Biochemist: Which surface does this minibinder cover on its target, a SnoaL-like domain protein from Planctomycetota?

The target sequence is MKQYQFIDGLSPAIDTMVTKNVIDFLDEDCILQPGNATPVRGHAAITEVFDNLYAQIQSIKHNIIDDFAVNNSAVYRGTVTYKRFDGSLLTVPFCDVFKIKNNLISEYNIYIDWHQLFVA

The starting binder, of 90 residues, is NKKKEAAEEFEKYASELLRILSKLIEAAKKKGASPSYIEFLQNLKNAVEYAVEKLLSGDVSEEELRQAAEAFKNATKRQKRRKKKVEKRN

In silico complex, binder last:
Amino acid sequence: MKQYQFIDGLSPAIDTMVTKNVIDFLDEDCILQPGNATPVRGHAAITEVFDNLYAQIQSIKHNIIDDFAVNNSAVYRGTVTYKRFDGSLLTVPFCDVFKIKNNLISEYNIYIDWHQLFVA
Amino acid sequence: NKKKEAAEEFEKYASELLRILSKLIEAAKKKGASPSYIEFLQNLKNAVEYAVEKLLSGDVSEEELRQAAEAFKNATKRQKRRKKKVEKRN
């Protein structure tokens, strides 16, 4: 049986572009590592990160290829496709490493190269 | 034709989004938001302006125009909420 099956819902929640749907997966003291940016802590700071991402794109779609779990950690990897406001698409690989506490995400480590999203 | 109608609908929602972004920028300035936050909002407005130019001048389908129109309609709702949040800051 798959451990931490609730995390399967995270990528679809992100793809709704409704930040609250993502925040509901997160512990109140969750630490988000958004790529190589400075980590942020807590629902308010993480909300701002997702609100700023969603402000810059038309749509986002995850395609999960593999997931694993060991102890209180889970790893999800695949590709994510962003649609810019001009309709152009960007697909990049990603890997998320999660720590879980009380059936909520306590660490959310996103390994992705976003630099191409922010150039025309 | 239907593509012309889709382009007109897209322009309607694009104009509304740009109007809201302008108001958001002014609200953020009035509330003393950081220069980097103001720059972020200005860059967002510029990206929307660029997208309008590209989508209306490019060879895009009716469906692409309708999808962009819907995205801009939803983005307007998000920016209206952001504007209210900015206006409530002390």

Structural biologist: It covers a target helix and the neighboring strands and loops, a patch that mixes charged, polar and hydrophobic side chains. All structures and outcomes here are computed, with each effect inferred by comparing predicted interfaces, and nothing is measured.

Biochemist: What does K85R do in the binder's third helix?

Structural biologist: It ranks better than the start and becomes the running best. The lysine has no steady partner, whereas arginine forms a salt bridge with target D51, perhaps because its broad guanidinium group reaches the carboxylate more easily. Binder A75 also gains contact with target F85.

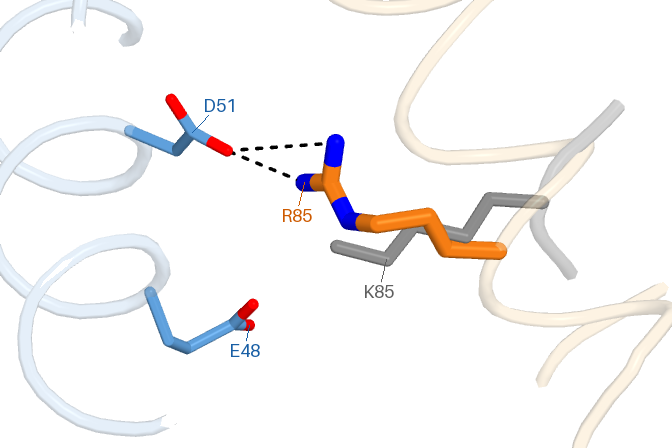
Binder substitution K85R near target E48 and D51, with the old side chain gray, the new one orange and target residues blue. Here and below, any dashes link polar atoms that lie close in one sampled model; only those that persist from model to model count as bonds in the text.

Biochemist: And Q67E, in the same helix?

Structural biologist: That design is predicted to bind better, so the substitution is kept. A hydrogen bond to target K83 becomes a salt bridge. Glutamate is nearly the same shape as glutamine, so the added negative charge is the likely reason.

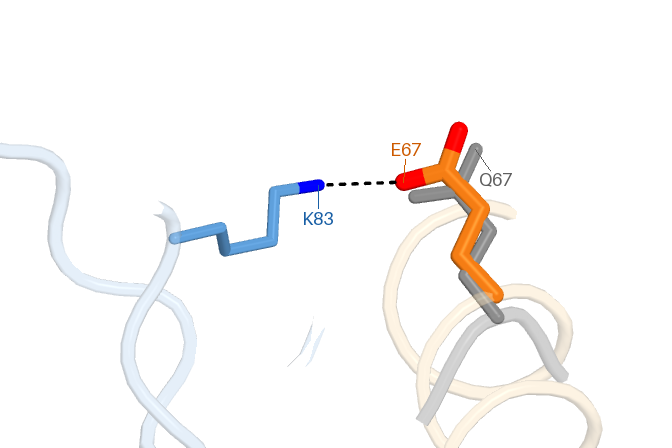
Q67E beside target K83.

Biochemist: What about A47R in the second helix?

Structural biologist: It is predicted to be neutral, and the running best keeps alanine. Arginine adds a hydrogen bond to target Q56 where alanine has no lasting contact, but that brings no evident advantage.

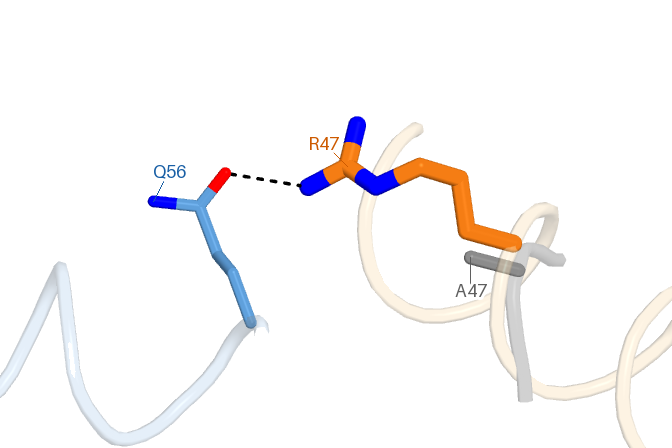
A47R beside target Q56.

Biochemist: How do L17Y in the first helix and Y50A in the second fare together?

Structural biologist: The design ranks better, and both carry forward. Unlike leucine, Y17 engages the target, hydrogen bonding to the A55 backbone and resting against F85. Y50A gives up only a glancing contact with target D86. Binder R78 gains a hydrogen bond to the backbone of target Y54, while binder R82 trades its bond to the backbone of target D51 for packing and a salt bridge with that residue. This comparison cannot divide the credit between the substitutions.

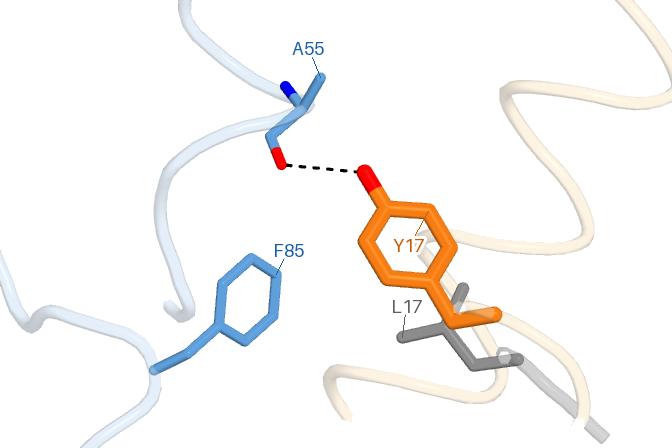
L17Y with target A55 and F85.

Biochemist: What happens with Y17V?

Structural biologist: It ranks far worse than the running best, so tyrosine stays. The binder cannot be placed reliably on the target. Valine is presumably too short to reach target F85, and it has no hydroxyl for the A55 backbone.

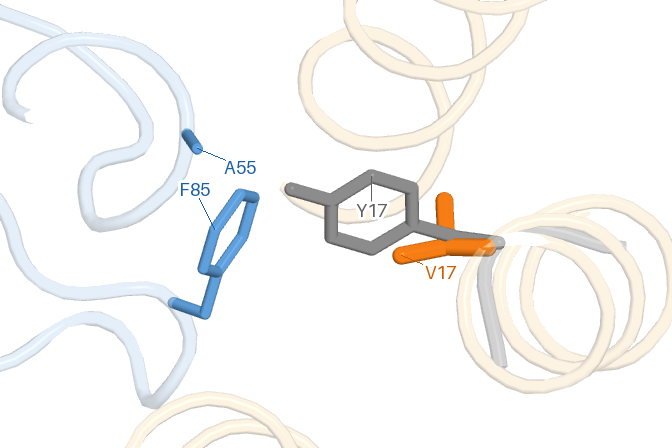
Y17V laid onto the earlier design's pose, with target A55 and F85.

Biochemist: And a polar side chain there, Y17N?

Structural biologist: Predicted binding is far worse, and the substitution is dropped. Asparagine holds neither of tyrosine's contacts, the binder shifts, and its R82 loses the salt bridge to target D51. Polarity apparently does not suffice without the ring's reach.

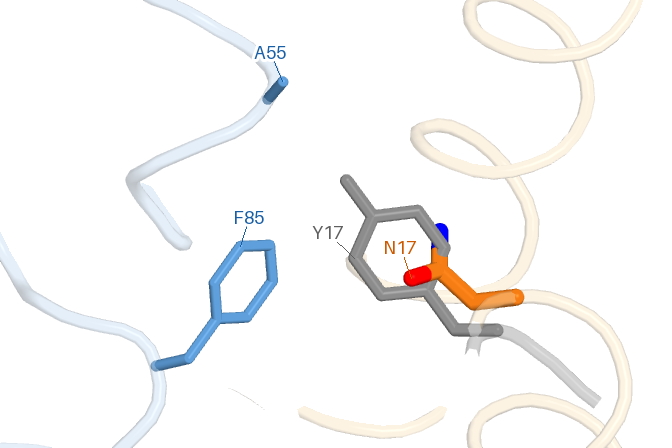
Y17N with target A55 and F85.

Biochemist: What comes of combining V48I in the second helix with R82N in the third?

Structural biologist: The pair is predicted to be strongly deleterious, and neither is kept. In the running best, V48 lies against target F85, while R82 forms salt bridges with target E48 and D51 and a hydrogen bond with N52. Short, uncharged asparagine probably cannot sustain that network, but isoleucine might also crowd F85. The variant has no dependable pose to inspect.

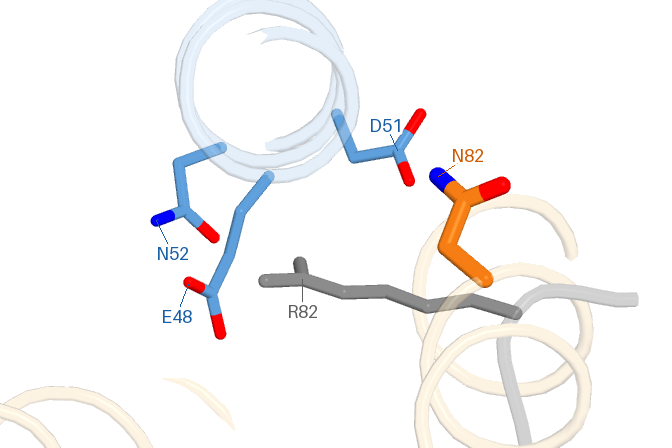
R82N with target E48, D51 and N52.

Biochemist: How about Y17F together with R85F?

Structural biologist: This design ranks far worse and is discarded. Its placement is uncertain, but it lacks both the hydroxyl that bonds to target A55 and the charge that pairs with target D51. Either loss could matter.

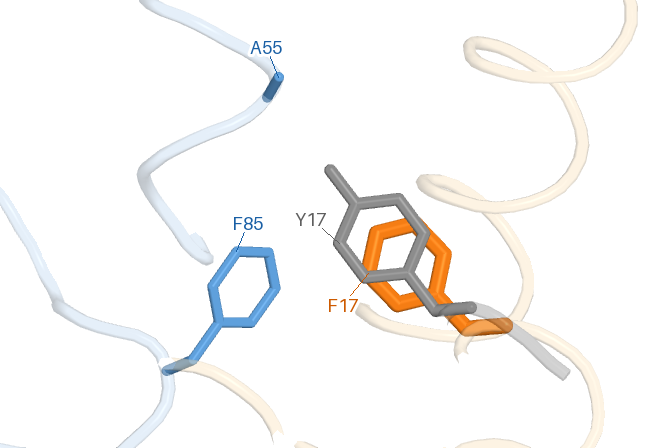
Y17F with target A55 and F85.

Biochemist: What does R89K do, near the binder's C terminus?

Structural biologist: The ranking is about the same, leaving the running best unchanged. Neither side chain contacts the target consistently, and the positive charge is preserved.

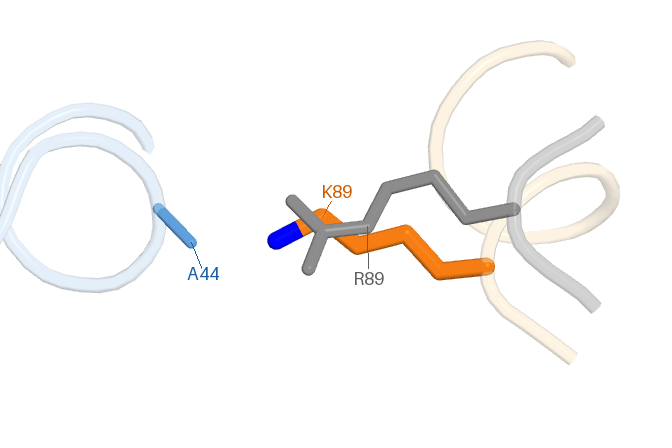
R89K with target A44.

Biochemist: And Y17F on its own?

Structural biologist: It is predicted to bind far worse, so tyrosine remains. Phenylalanine still sits against target F85 but cannot hydrogen bond to the A55 backbone. Together with the valine and asparagine designs, this suggests that the position needs a hydroxyl held out by a ring. Y17F could also account for the paired design's decline, leaving the effect of R85F unknown.

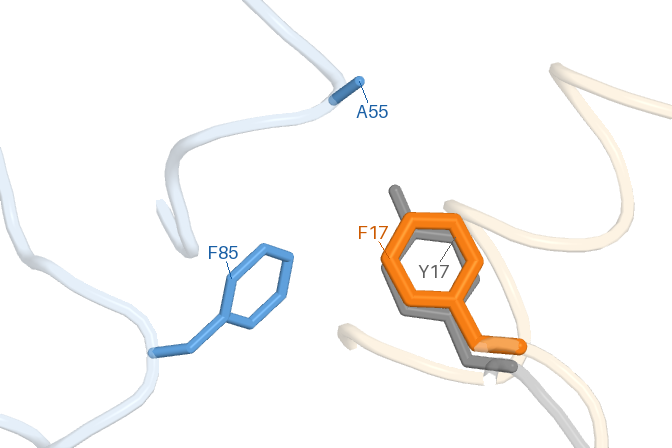
Y17F beside target A55 and F85.

Biochemist: What is the effect of A71Q in the third helix?

Structural biologist: It ranks far worse and is not adopted. Alanine fits against target Q58 and F85, whereas the glutamine design yields no trustworthy arrangement. My inference is that a longer side chain has no room there.

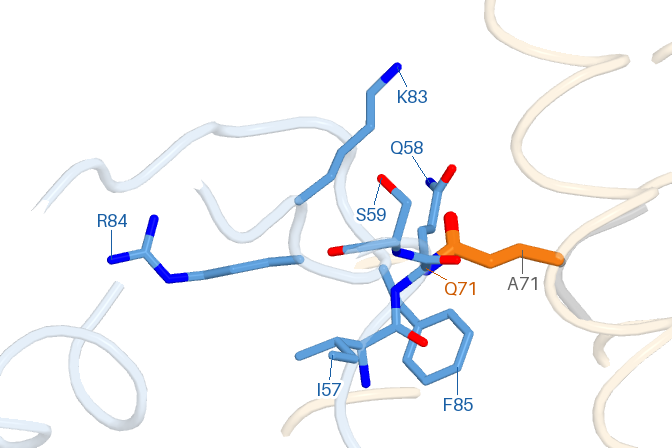
A71Q laid onto the earlier design's pose, with target residues including Q58, K83 and F85.

Biochemist: How does A47R fare on the current running best?

Structural biologist: Here it is predicted to be beneficial, and it carries forward. Where alanine has no steady partner, arginine again hydrogen bonds to target Q56, and now also lies against target F118. The binder has acquired L17Y and Y50A since the neutral result, so they may alter the room or positioning available to arginine.

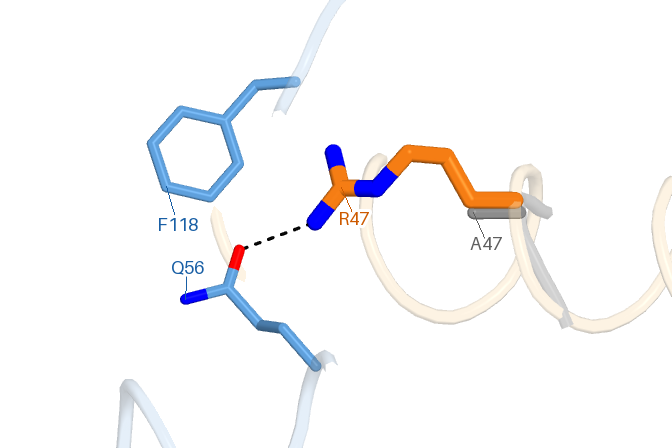
A47R with target Q56 and F118.

Biochemist: What about L44Q in the second helix?

Structural biologist: That design ranks far worse, so leucine stays. Leucine nestles against target A55 and Q56, but glutamine keeps only Q56. Binder Y17 and V48 lose contact with target F85, and binder R82 loses its salt bridge to target E48, though it gains packing against N52 and A55. A polar amide seems to unsettle this hydrophobic cluster.

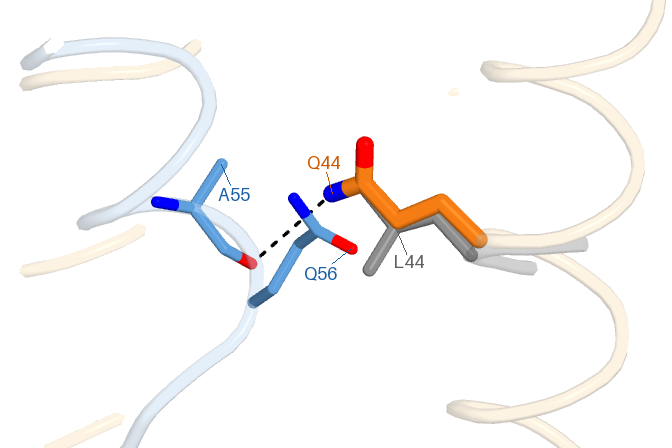
L44Q with target A55 and Q56.

Biochemist: And R47L combined with R82K?

Structural biologist: The combination is predicted to bind far worse, and both arginines stay. L47 only grazes target Q56 and F85, losing the hydrogen bond and the F118 contact. K82 merely brushes target D51 and N52, so keeping the charge does not preserve the salt bridges here. Neither substitution can be blamed alone.

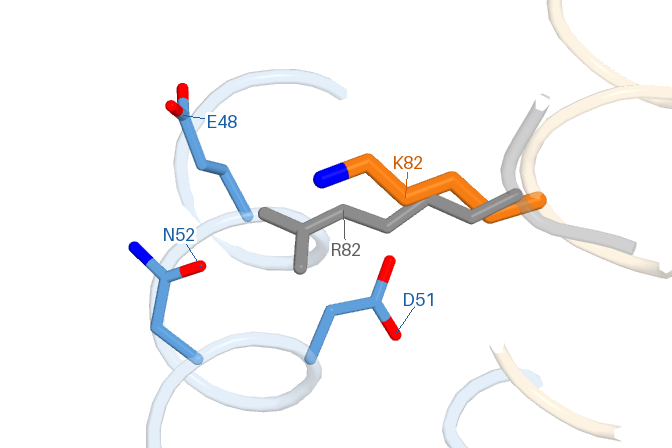
R82K with target E48, D51 and N52.

Biochemist: What does Q79M do in the third helix?

Structural biologist: It is predicted to be strongly deleterious and is left out. Both side chains only skim target A55, so the local contacts do not explain it. Elsewhere, binder Y17 loses its packing with target F85, and binder R82 its salt bridge with target D51.

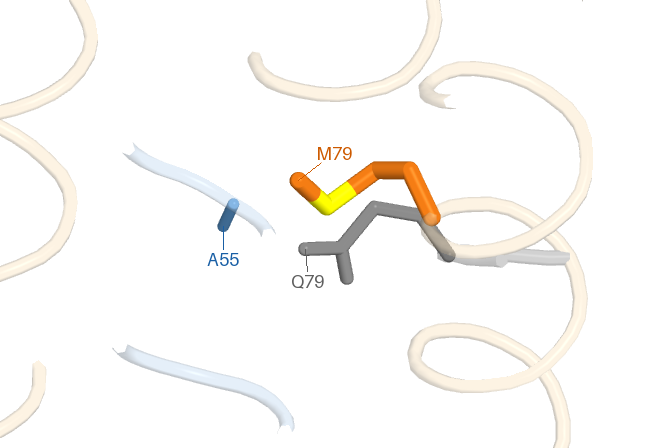
Q79M beside target A55.

Biochemist: And L24I in the first helix?

Structural biologist: It ranks far worse, so leucine is retained. Neither residue has a steady target contact. Yet binder Y17 loses target F85 and binder R82 loses its packing and salt bridge with target D51, while binder R89 gains a salt bridge to target E48. Isoleucine branches close to the backbone and may disturb how the binder's helices fit together.

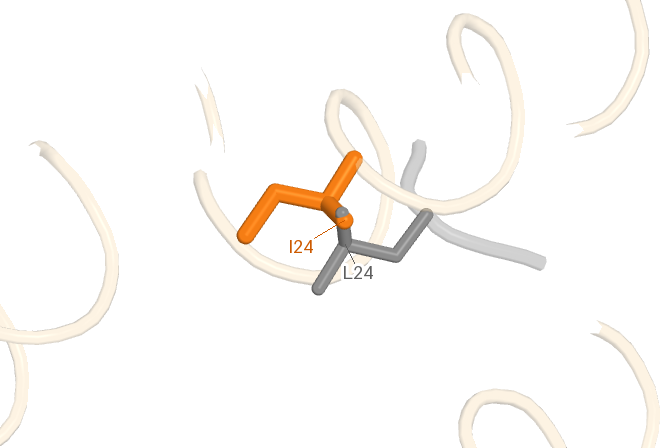
L24I, with no target residue close enough to be drawn.

Biochemist: Which design is best overall?

Structural biologist: The one carrying L17Y, A47R, Y50A, Q67E and K85R. It ranks far better than the start, and its interface is predicted with confidence.

Its sequence is NKKKEAAEEFEKYASEYLRILSKLIEAAKKKGASPSYIEFLQNLKNRVEAAVEKLLSGDVSEEELREAAEAFKNATKRQKRRKKRVEKRN

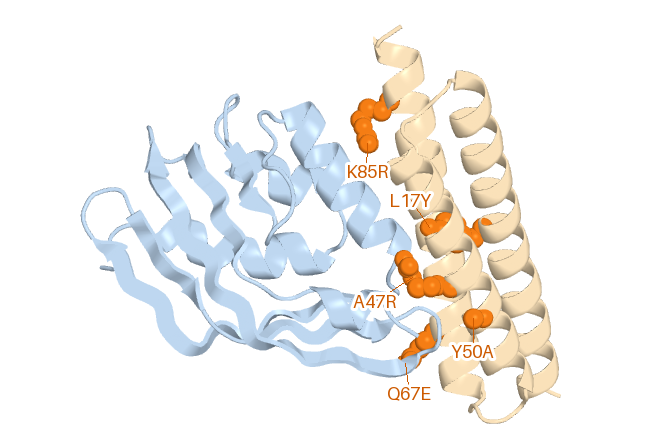
The whole final complex, with the target pale blue, the binder pale orange and side chains that differ from the start as orange spheres.

Biochemist: So what does this target want from a binder?

Structural biologist: The predictions favor a hydrophobic center, with binder F40 and L44 against the target helix around Q56, and binder V48, A51 and F72 around target F85. They favor tyrosine at binder position 17, its ring on F85 and its hydroxyl on the target's A55 backbone.

Around that center they favor complementary charges: binder R82 with target E48 and D51, binder R85 with D51, binder E67 with target K83, and binder K54 with target D86. Binder R78 engages target Y54, and arginine at 47 helps once Y17 and A50 are present, reaching target Q56 and F118.

They disfavor replacing binder Y17, even with phenylalanine, or putting glutamine in place of small A71 or hydrophobic L44. Replacing R82 looks risky, though that evidence comes only from paired substitutions. They also favor keeping binder L24 and Q79, despite their having little or no contact with the target.